User: What surface does this nanobody cover on its target, the PilT protein domain protein?

Target: MESYVFDTYAVLGYFLDEPSAETIAGILELAKNNQIRLYMSWINVGEVYYIIQRRYDRKIAIELVENIKAWPIELIKVSHEQVIVAGDIKAKYPMSLGDSYVAALTIQVRGVLLTADKEFQQLENRIIKIKWLRKHR

Starting nanobody: QVQLVESGGGLVQPGGSLRLSCAASRSIEDFNGMGWYRQAPGKERESVASHFKRGFIVYADSVKGRFTISRDNAKNTVYLQMNSLKPEDTAVYYCTTFDYRGDSFSWGQGTQVTVSS

In silico complex, binder last:
């Protein structure tokens, strides 16, 4: 059974960016039918929350977070092991600390990261597998 | 560069109903979503209801169960069905668009809703 990891872009693409939304809807359906395992870090849920709050308002952001909690997705709290793995990645690769946590989770679940964030390209085929989402042009 | 025209406001007694319409000058499928905001005298504009493309709908707590937002893509129109109206719902109601490519908020002129006995 294959595991996928959503980052912030996967969720924003589903709700806001139509080019990737059908891909994400398909992944959610597979997870609902127990054909894949789907994971997301609470760090990325927090990022979705602040991006939506900043662009729209707090009420919309809260309701979106509640919507995500009802998805067939396991929302992962940050562990001590993830902190160390993320730190090792951050020390070696020029990327944000937040993205380092996404990579650490992807390693932990032996999954494929779904992202449109080019910052992860430096990790592809070295420490993680990536399924690239289309960005809005 | 979208024109939004709200209609359907008016004076109604408490417990009454109104349906607001927002006609857009271009396809509403061009936007992430559309929504209704309201502003009472002396207060800040507040979110009432928002409808995004993937069926993600958000209501203010004060209107849940009483108001229903809907859209008709073929008519480029968004509706707000307001039931069980209260004096606290008295405000100018504005239609707006949400665009994922920027923070482009387009607003109509608004329609007055007055709930008074």
């Amino acid at each position: 059974m294959e595991s996928y990891v959503f980052d912030t872009y996967a969720v924003l693409g589903y709700f806001l960016d139509e080019p990737s939304a059908e891909t994400i809807a398909g992944i959610l359906e597979l997870a609902k039918n127990n054909q894949i395992r789907l994971y997301m870090s609470w760090i990325n849920v927090g990022e979705v929350y602040y991006i939506i709050q900043r662009r729209y308002d707090r009420k919309i952001a809260i309701e979106l977070v509640e919507n995500i909690k009802a998805w067939p997705i396991e929302l992962i709290k940050v562990s001590h092991e993830q902190v160390i793995v993320a730190g090792d990645i951050k020390a070696k690769y020029p990327m944000s600390l937040g993205d380092s946590y996404v990579a650490a989770l992807t390693i932990q679940v032996r999954g494929v990261l779904l992202t449109a964030d080019k910052e992860f390209q430096q990790l592809e085929n070295r420490i993680i597998k990536i399924k690239w989402l289309r960005k809005h042009r | 560069q979208v024109q939004l025209v709200e209609s359907g406001g008016g004076l109604v007694q408490p417990g009454g109903s109104l349906r607001l319409s927002c006609a857009a000058s271009r396809s509403i499928e061009d936007f992430n979503g559309m929504g209704w905001y309201r502003q009472a005298p002396g207060k800040e504009r507040e979110s009432v209801a928002s409808h995004f493309k993937r069926g993600f709908i958000v209501y203010a707590d004060s209107v849940k169960g009483r108001f229903t937002i809907s859209r008709d893509n073929a008519k480029n129109t968004v509706y707000l069905q307001m039931n069980s109206l209260k004096p606290e719902d008295t405000a100018v109601y504005y239609c707006t668009t949400f665009d994922y490519r920027g923070d482009s908020f387009s607003w109509g002129q608004g329609t007055q809703v007055t709930v008074s006995s």

Expert: The modelled site is a mostly helical patch with adjoining loops. All the structures and binding effects we discuss are computed, not measured. Numbering runs sequentially along each chain, without an antibody scheme. Each trial alters the parent sequence, meaning the best nanobody so far.

User: The starting design has no reliable placement, so its contacts are unknown. Are V58K in CDR2 and R101H in CDR3 together likely to make it stickier?

Expert: No, likely less sticky. The placement stays uncertain, and neither substitution can be singled out.

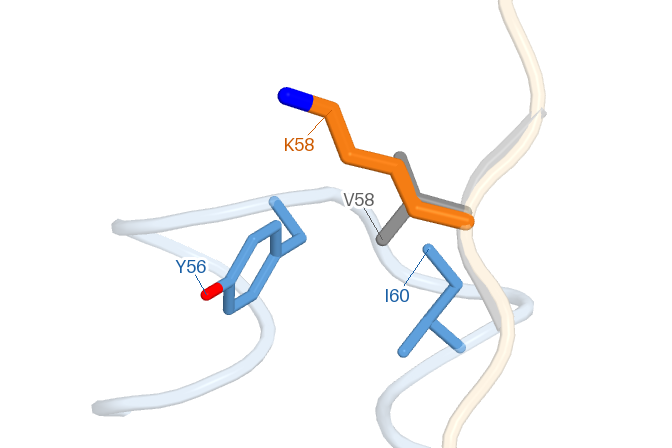
V58K near target Tyr56 and Ile60, with the old binder laid onto the new pose, the old side chain gray, the new orange and target residues blue. These views use one predicted model apiece and draw its polar contacts as dashes; the text follows the consensus of the predictions, so the two can differ.

User: True or false: R54Q, at another CDR2 position with unknown contacts, would favor binding.

Expert: False; it is predicted to disfavor binding. Losing the positive charge may matter, but there is still no dependable structure to show why.

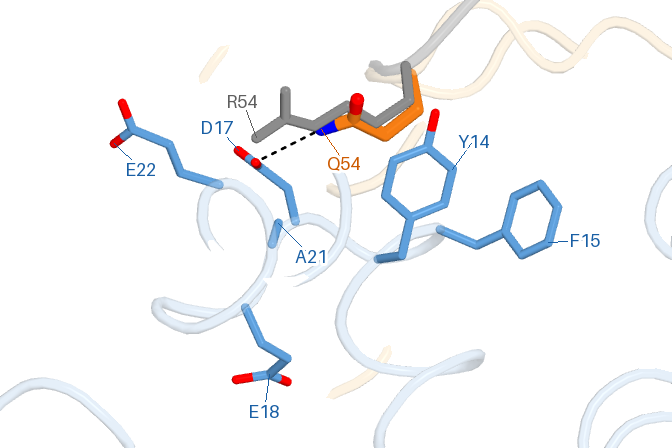
R54Q with target Asp17, Glu18 and Glu22.

User: Tyr100 in CDR3 also has no established partners. How would Y100W change engagement?

Expert: It strengthens predicted engagement and enters the parent sequence. A credible pose emerges, with Trp100 against target Tyr9, Leu12, Leu16 and Arg55. It hydrogen-bonds to target Glu18 and makes backbone hydrogen bonds with Arg55 and Tyr56. This largely nonpolar pocket may suit tryptophan better than a ring tipped with a hydroxyl.

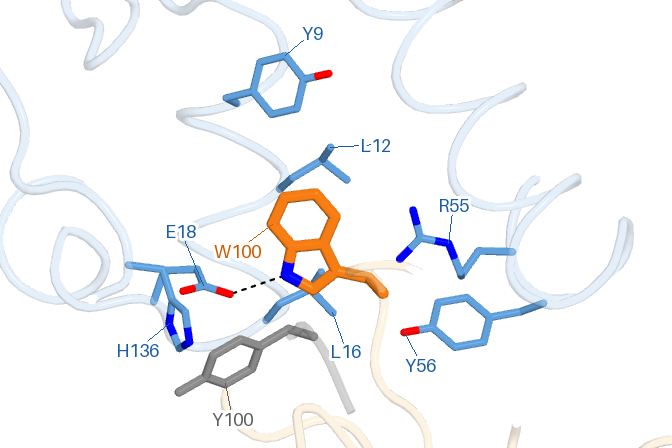
Y100W among target Tyr9, Leu12, Leu16, Glu18, Arg55 and Tyr56.

User: Phe52 in CDR2 rests on target Leu16, Tyr56 and Ile60. Good or bad for binding: F52P?

Expert: Very bad, by prediction, and the pose becomes unreliable. Proline probably cannot cover that hydrophobic patch, and it may distort the backbone.

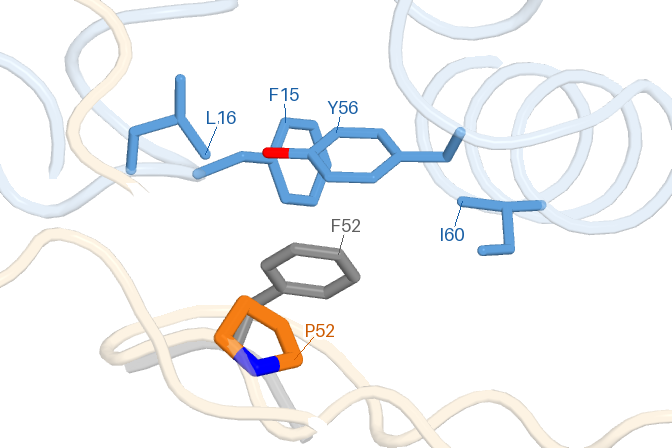
F52P beside target Leu16, Tyr56 and Ile60.

User: Arg101 forms a salt bridge with target Glu18 and touches His136. Characterise the outcome of R101W.

Expert: Predicted binding improves, so Trp101 is carried forward. It lies against both target residues, suggesting that a broad ring can more than repay the lost salt bridge.

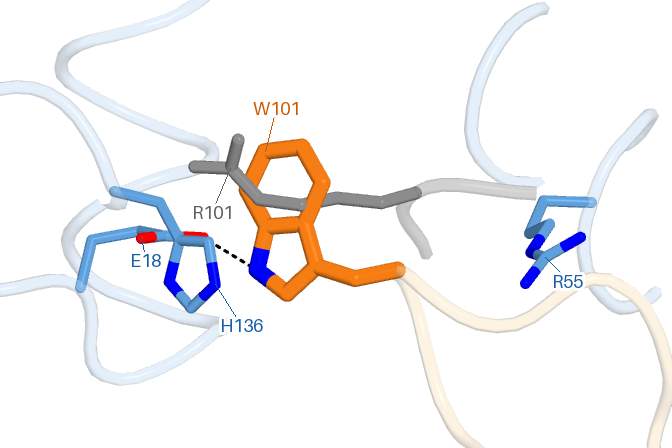
R101W with target Glu18 and His136.

User: Arg54 contacts target Tyr14 and Ala21 and forms salt bridges with Asp17 and Glu22. In CDR3, Gly102 makes a backbone hydrogen bond with target Arg55. Are R54L and G102E together likely to make the binder stickier?

Expert: No, likely far less sticky, with no trustworthy placement. Leucine cannot pair with the acids, and glutamate may restrict a turn that needs glycine. Either could be responsible.

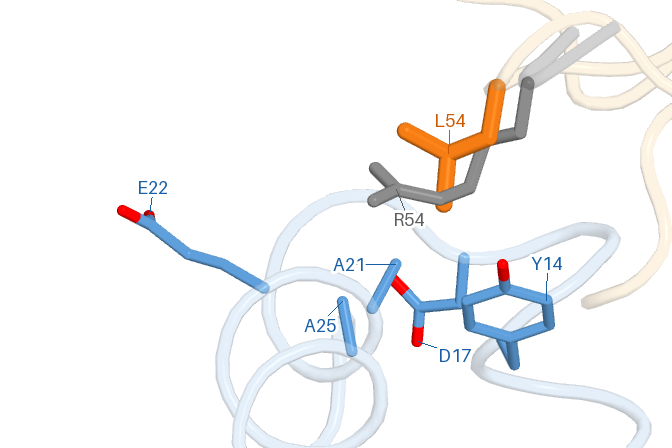
R54L near target Tyr14, Asp17, Ala21 and Glu22.

User: In the current parent sequence, Trp100 nestles among target Leu16, Ile51, Arg55 and Tyr56. True or false: W100I would favor binding.

Expert: False; predicted binding is about the same, so tryptophan stays. Isoleucine keeps target Leu16 and Arg55 and adds a backbone hydrogen bond with Tyr56, but no longer reaches Ile51. A smaller hydrophobic side chain apparently serves about as well.

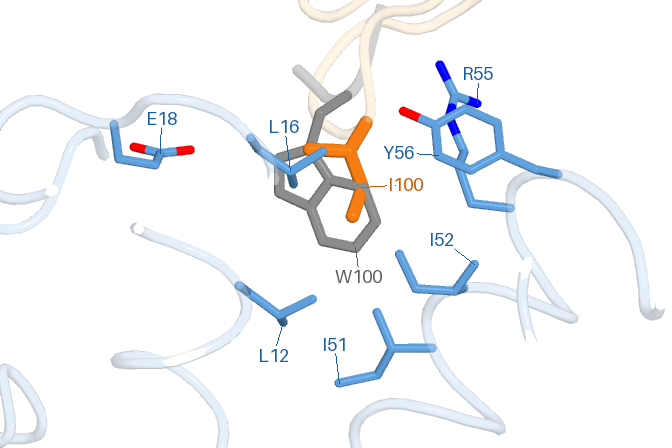
W100I with target Leu16, Ile51, Arg55 and Tyr56.

User: The binder's Phe56 in CDR2 meets target Phe15, Glu63 and Leu64, while its Phe105 in CDR3 meets target Tyr56. How would F56R with F105S change engagement?

Expert: Modelled engagement is roughly unchanged, and neither is kept. The binder sits differently, with its Arg56 forming salt bridges to target Asp17 and Glu22 and its Ser105 finding no steady partner. The new charge pairs may offset lost aromatic contacts, so the rings are not necessarily dispensable in the parent pose.

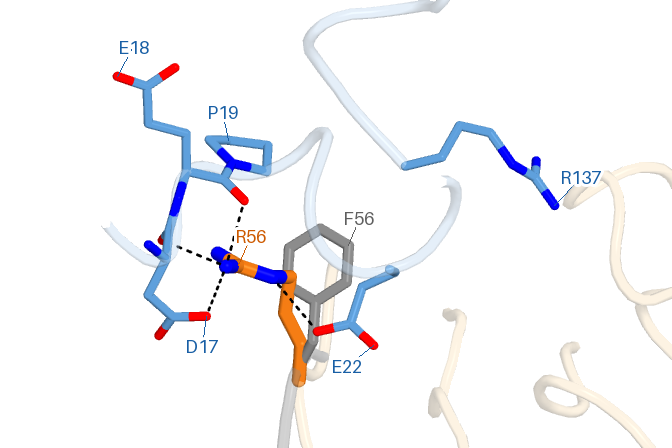
F56R near target Asp17, Glu18 and Glu22, with the old binder laid onto the new pose.

User: Ser50 in CDR2 just grazes target Ile60. Good or bad: S50E?

Expert: The prediction is very bad, leaving no convincing pose. A larger, charged side chain probably fits poorly beside this hydrophobic surface.

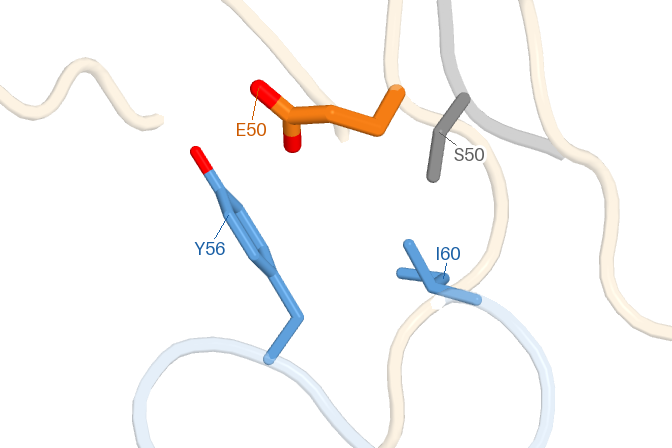
S50E beside target Tyr56 and Ile60.

User: Back to Arg54, which pairs with target Asp17 and Glu22. Characterise the outcome of R54A alone.

Expert: Computed binding is severely impaired, and the placement becomes uncertain. Removing arginine is enough to do this. Together with R54Q, it suggests that this acidic patch wants a long, positive side chain.

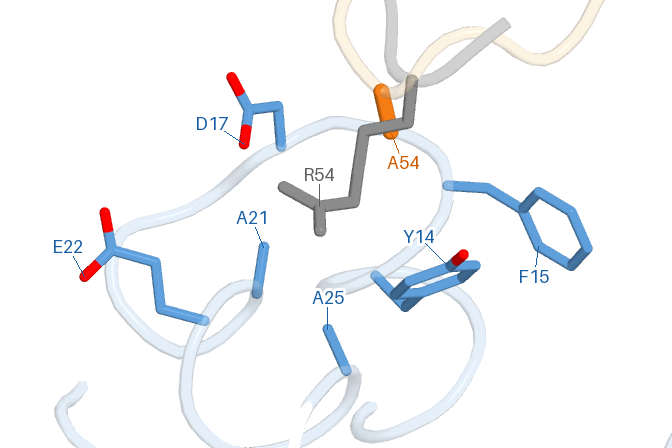
R54A with target Tyr14, Asp17, Ala21 and Glu22.

User: Trp100 still sits against target Leu16, Ile51, Arg55 and Tyr56. Is W100F likely to make the binder stickier?

Expert: Yes, likely much stickier, and Phe100 joins the parent sequence. It touches the same residues, while the binder's Lys53 loses a salt bridge to target Asp17 and its Trp101 stops resting on Glu18. These contacts don't explain the gain. Phenylalanine may fit more comfortably than tryptophan, fill more space than isoleucine and avoid burying tyrosine's hydroxyl.

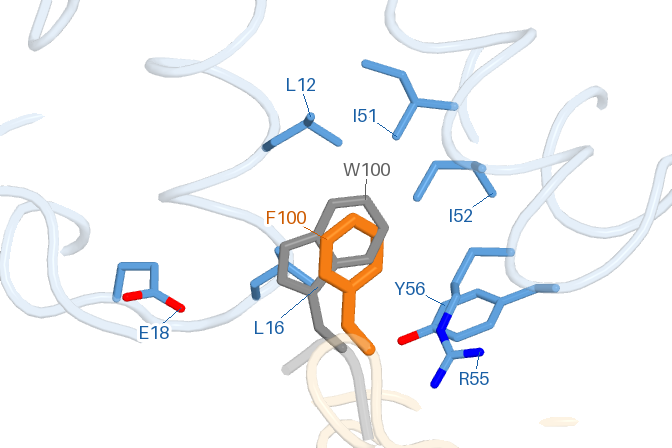
W100F among target Leu16, Ile51, Arg55 and Tyr56.

User: Asn32 in CDR1 leans on target Leu16 and hydrogen-bonds to its backbone. True or false: N32S would favor binding.

Expert: False; it is expected to disfavor binding strongly. Serine only brushes target Phe15 and Leu16, and is probably too short for that hydrogen bond. Contacts shift elsewhere too, with the binder's Tyr37 losing target Asp57 and its Phe98 losing Ile60.

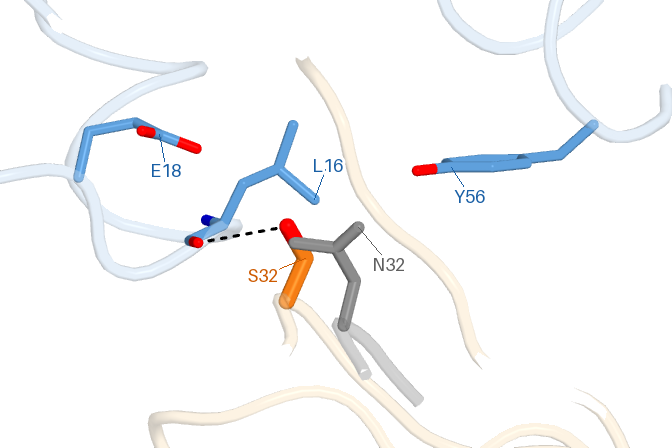
N32S near target Leu16, Glu18 and Tyr56.

User: Phe98 in CDR3 covers target Tyr56 and Ile60. How would F98K change engagement?

Expert: It greatly weakens predicted engagement, and no reliable pose remains. Burying lysine's charge against these hydrophobic side chains is probably costly.

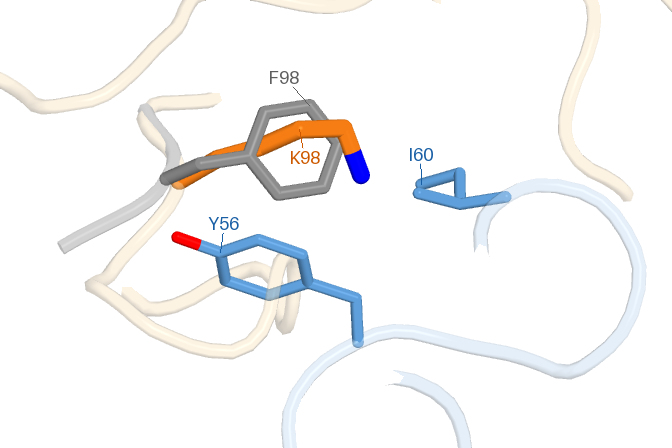
F98K beside target Tyr56 and Ile60, with the variant laid onto the earlier design's pose.

User: Asp103 in CDR3 has only glancing contact with target Arg55. Good or bad: D103E?

Expert: Neither, as modelled, so aspartate stays. Glutamate also just skims that arginine, suggesting that extra reach gains little at this edge.

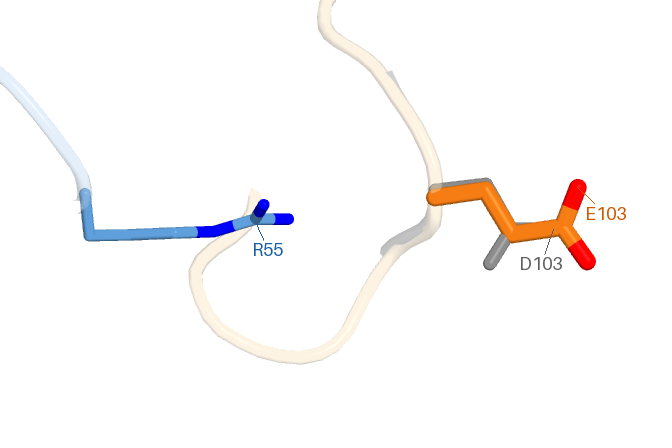
D103E next to target Arg55.

User: Phe98 lies on target Tyr56 and Ile60, and Trp101 now hydrogen-bonds to target Glu18 and touches Arg137. Characterise the outcome of F98M with W101Y.

Expert: Binding is predicted to improve, and both are kept. Met98 gives up target Ile60 but holds Tyr56, adding a backbone hydrogen bond there. Tyr101 keeps the Glu18 hydrogen bond and contacts target Leu16 and His136. The binder's Phe100 also gains a backbone hydrogen bond with target Tyr56. CDR3 may settle in more closely, though neither substitution can take the credit alone.

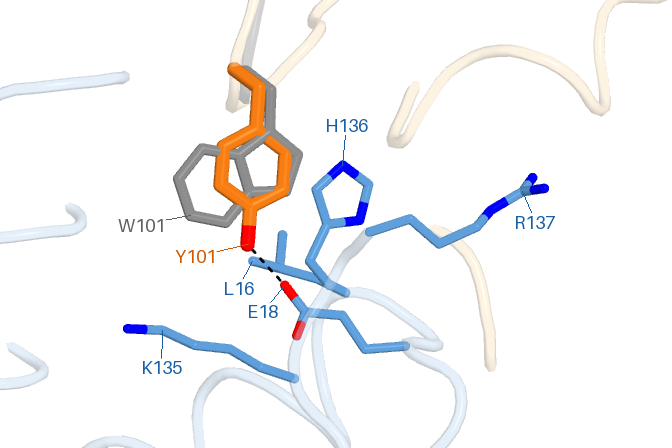
W101Y with target Leu16, Glu18, His136 and Arg137.

User: Which design comes out best overall?

Expert: That last one, which differs from the start by F98M, Y100F and R101Y. It has a confidently modelled interface and far better predicted binding.

Final nanobody: QVQLVESGGGLVQPGGSLRLSCAASRSIEDFNGMGWYRQAPGKERESVASHFKRGFIVYADSVKGRFTISRDNAKNTVYLQMNSLKPEDTAVYYCTTMDFYGDSFSWGQGTQVTVSS

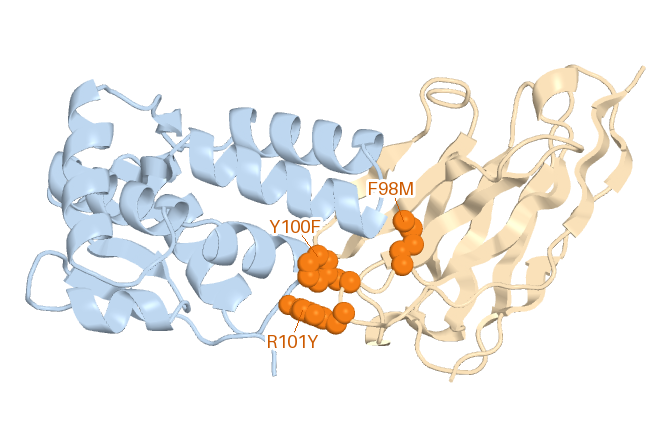
The final complex, with the target pale blue, the binder pale orange and side chains that differ from the start as orange spheres.

User: What does this target want from a binder?

Expert: The predictions favor nonpolar cover over target Leu16, Tyr56 and Ile60, supplied by phenylalanine at binder positions 52 and 100 and a hydrophobic residue at 98. They favor CDR3 backbone hydrogen bonds with target Arg55 and Tyr56, and an aromatic side chain at binder position 101 near target Glu18 and His136. On the polar side, they favor the binder's Arg54 facing target Asp17 and Glu22, and its Asn32 beside target Leu16.

They disfavor glutamate at binder position 50 or lysine at 98, both beside the hydrophobic patch, as well as proline at 52, serine at 32 and replacing Arg54 with a neutral residue.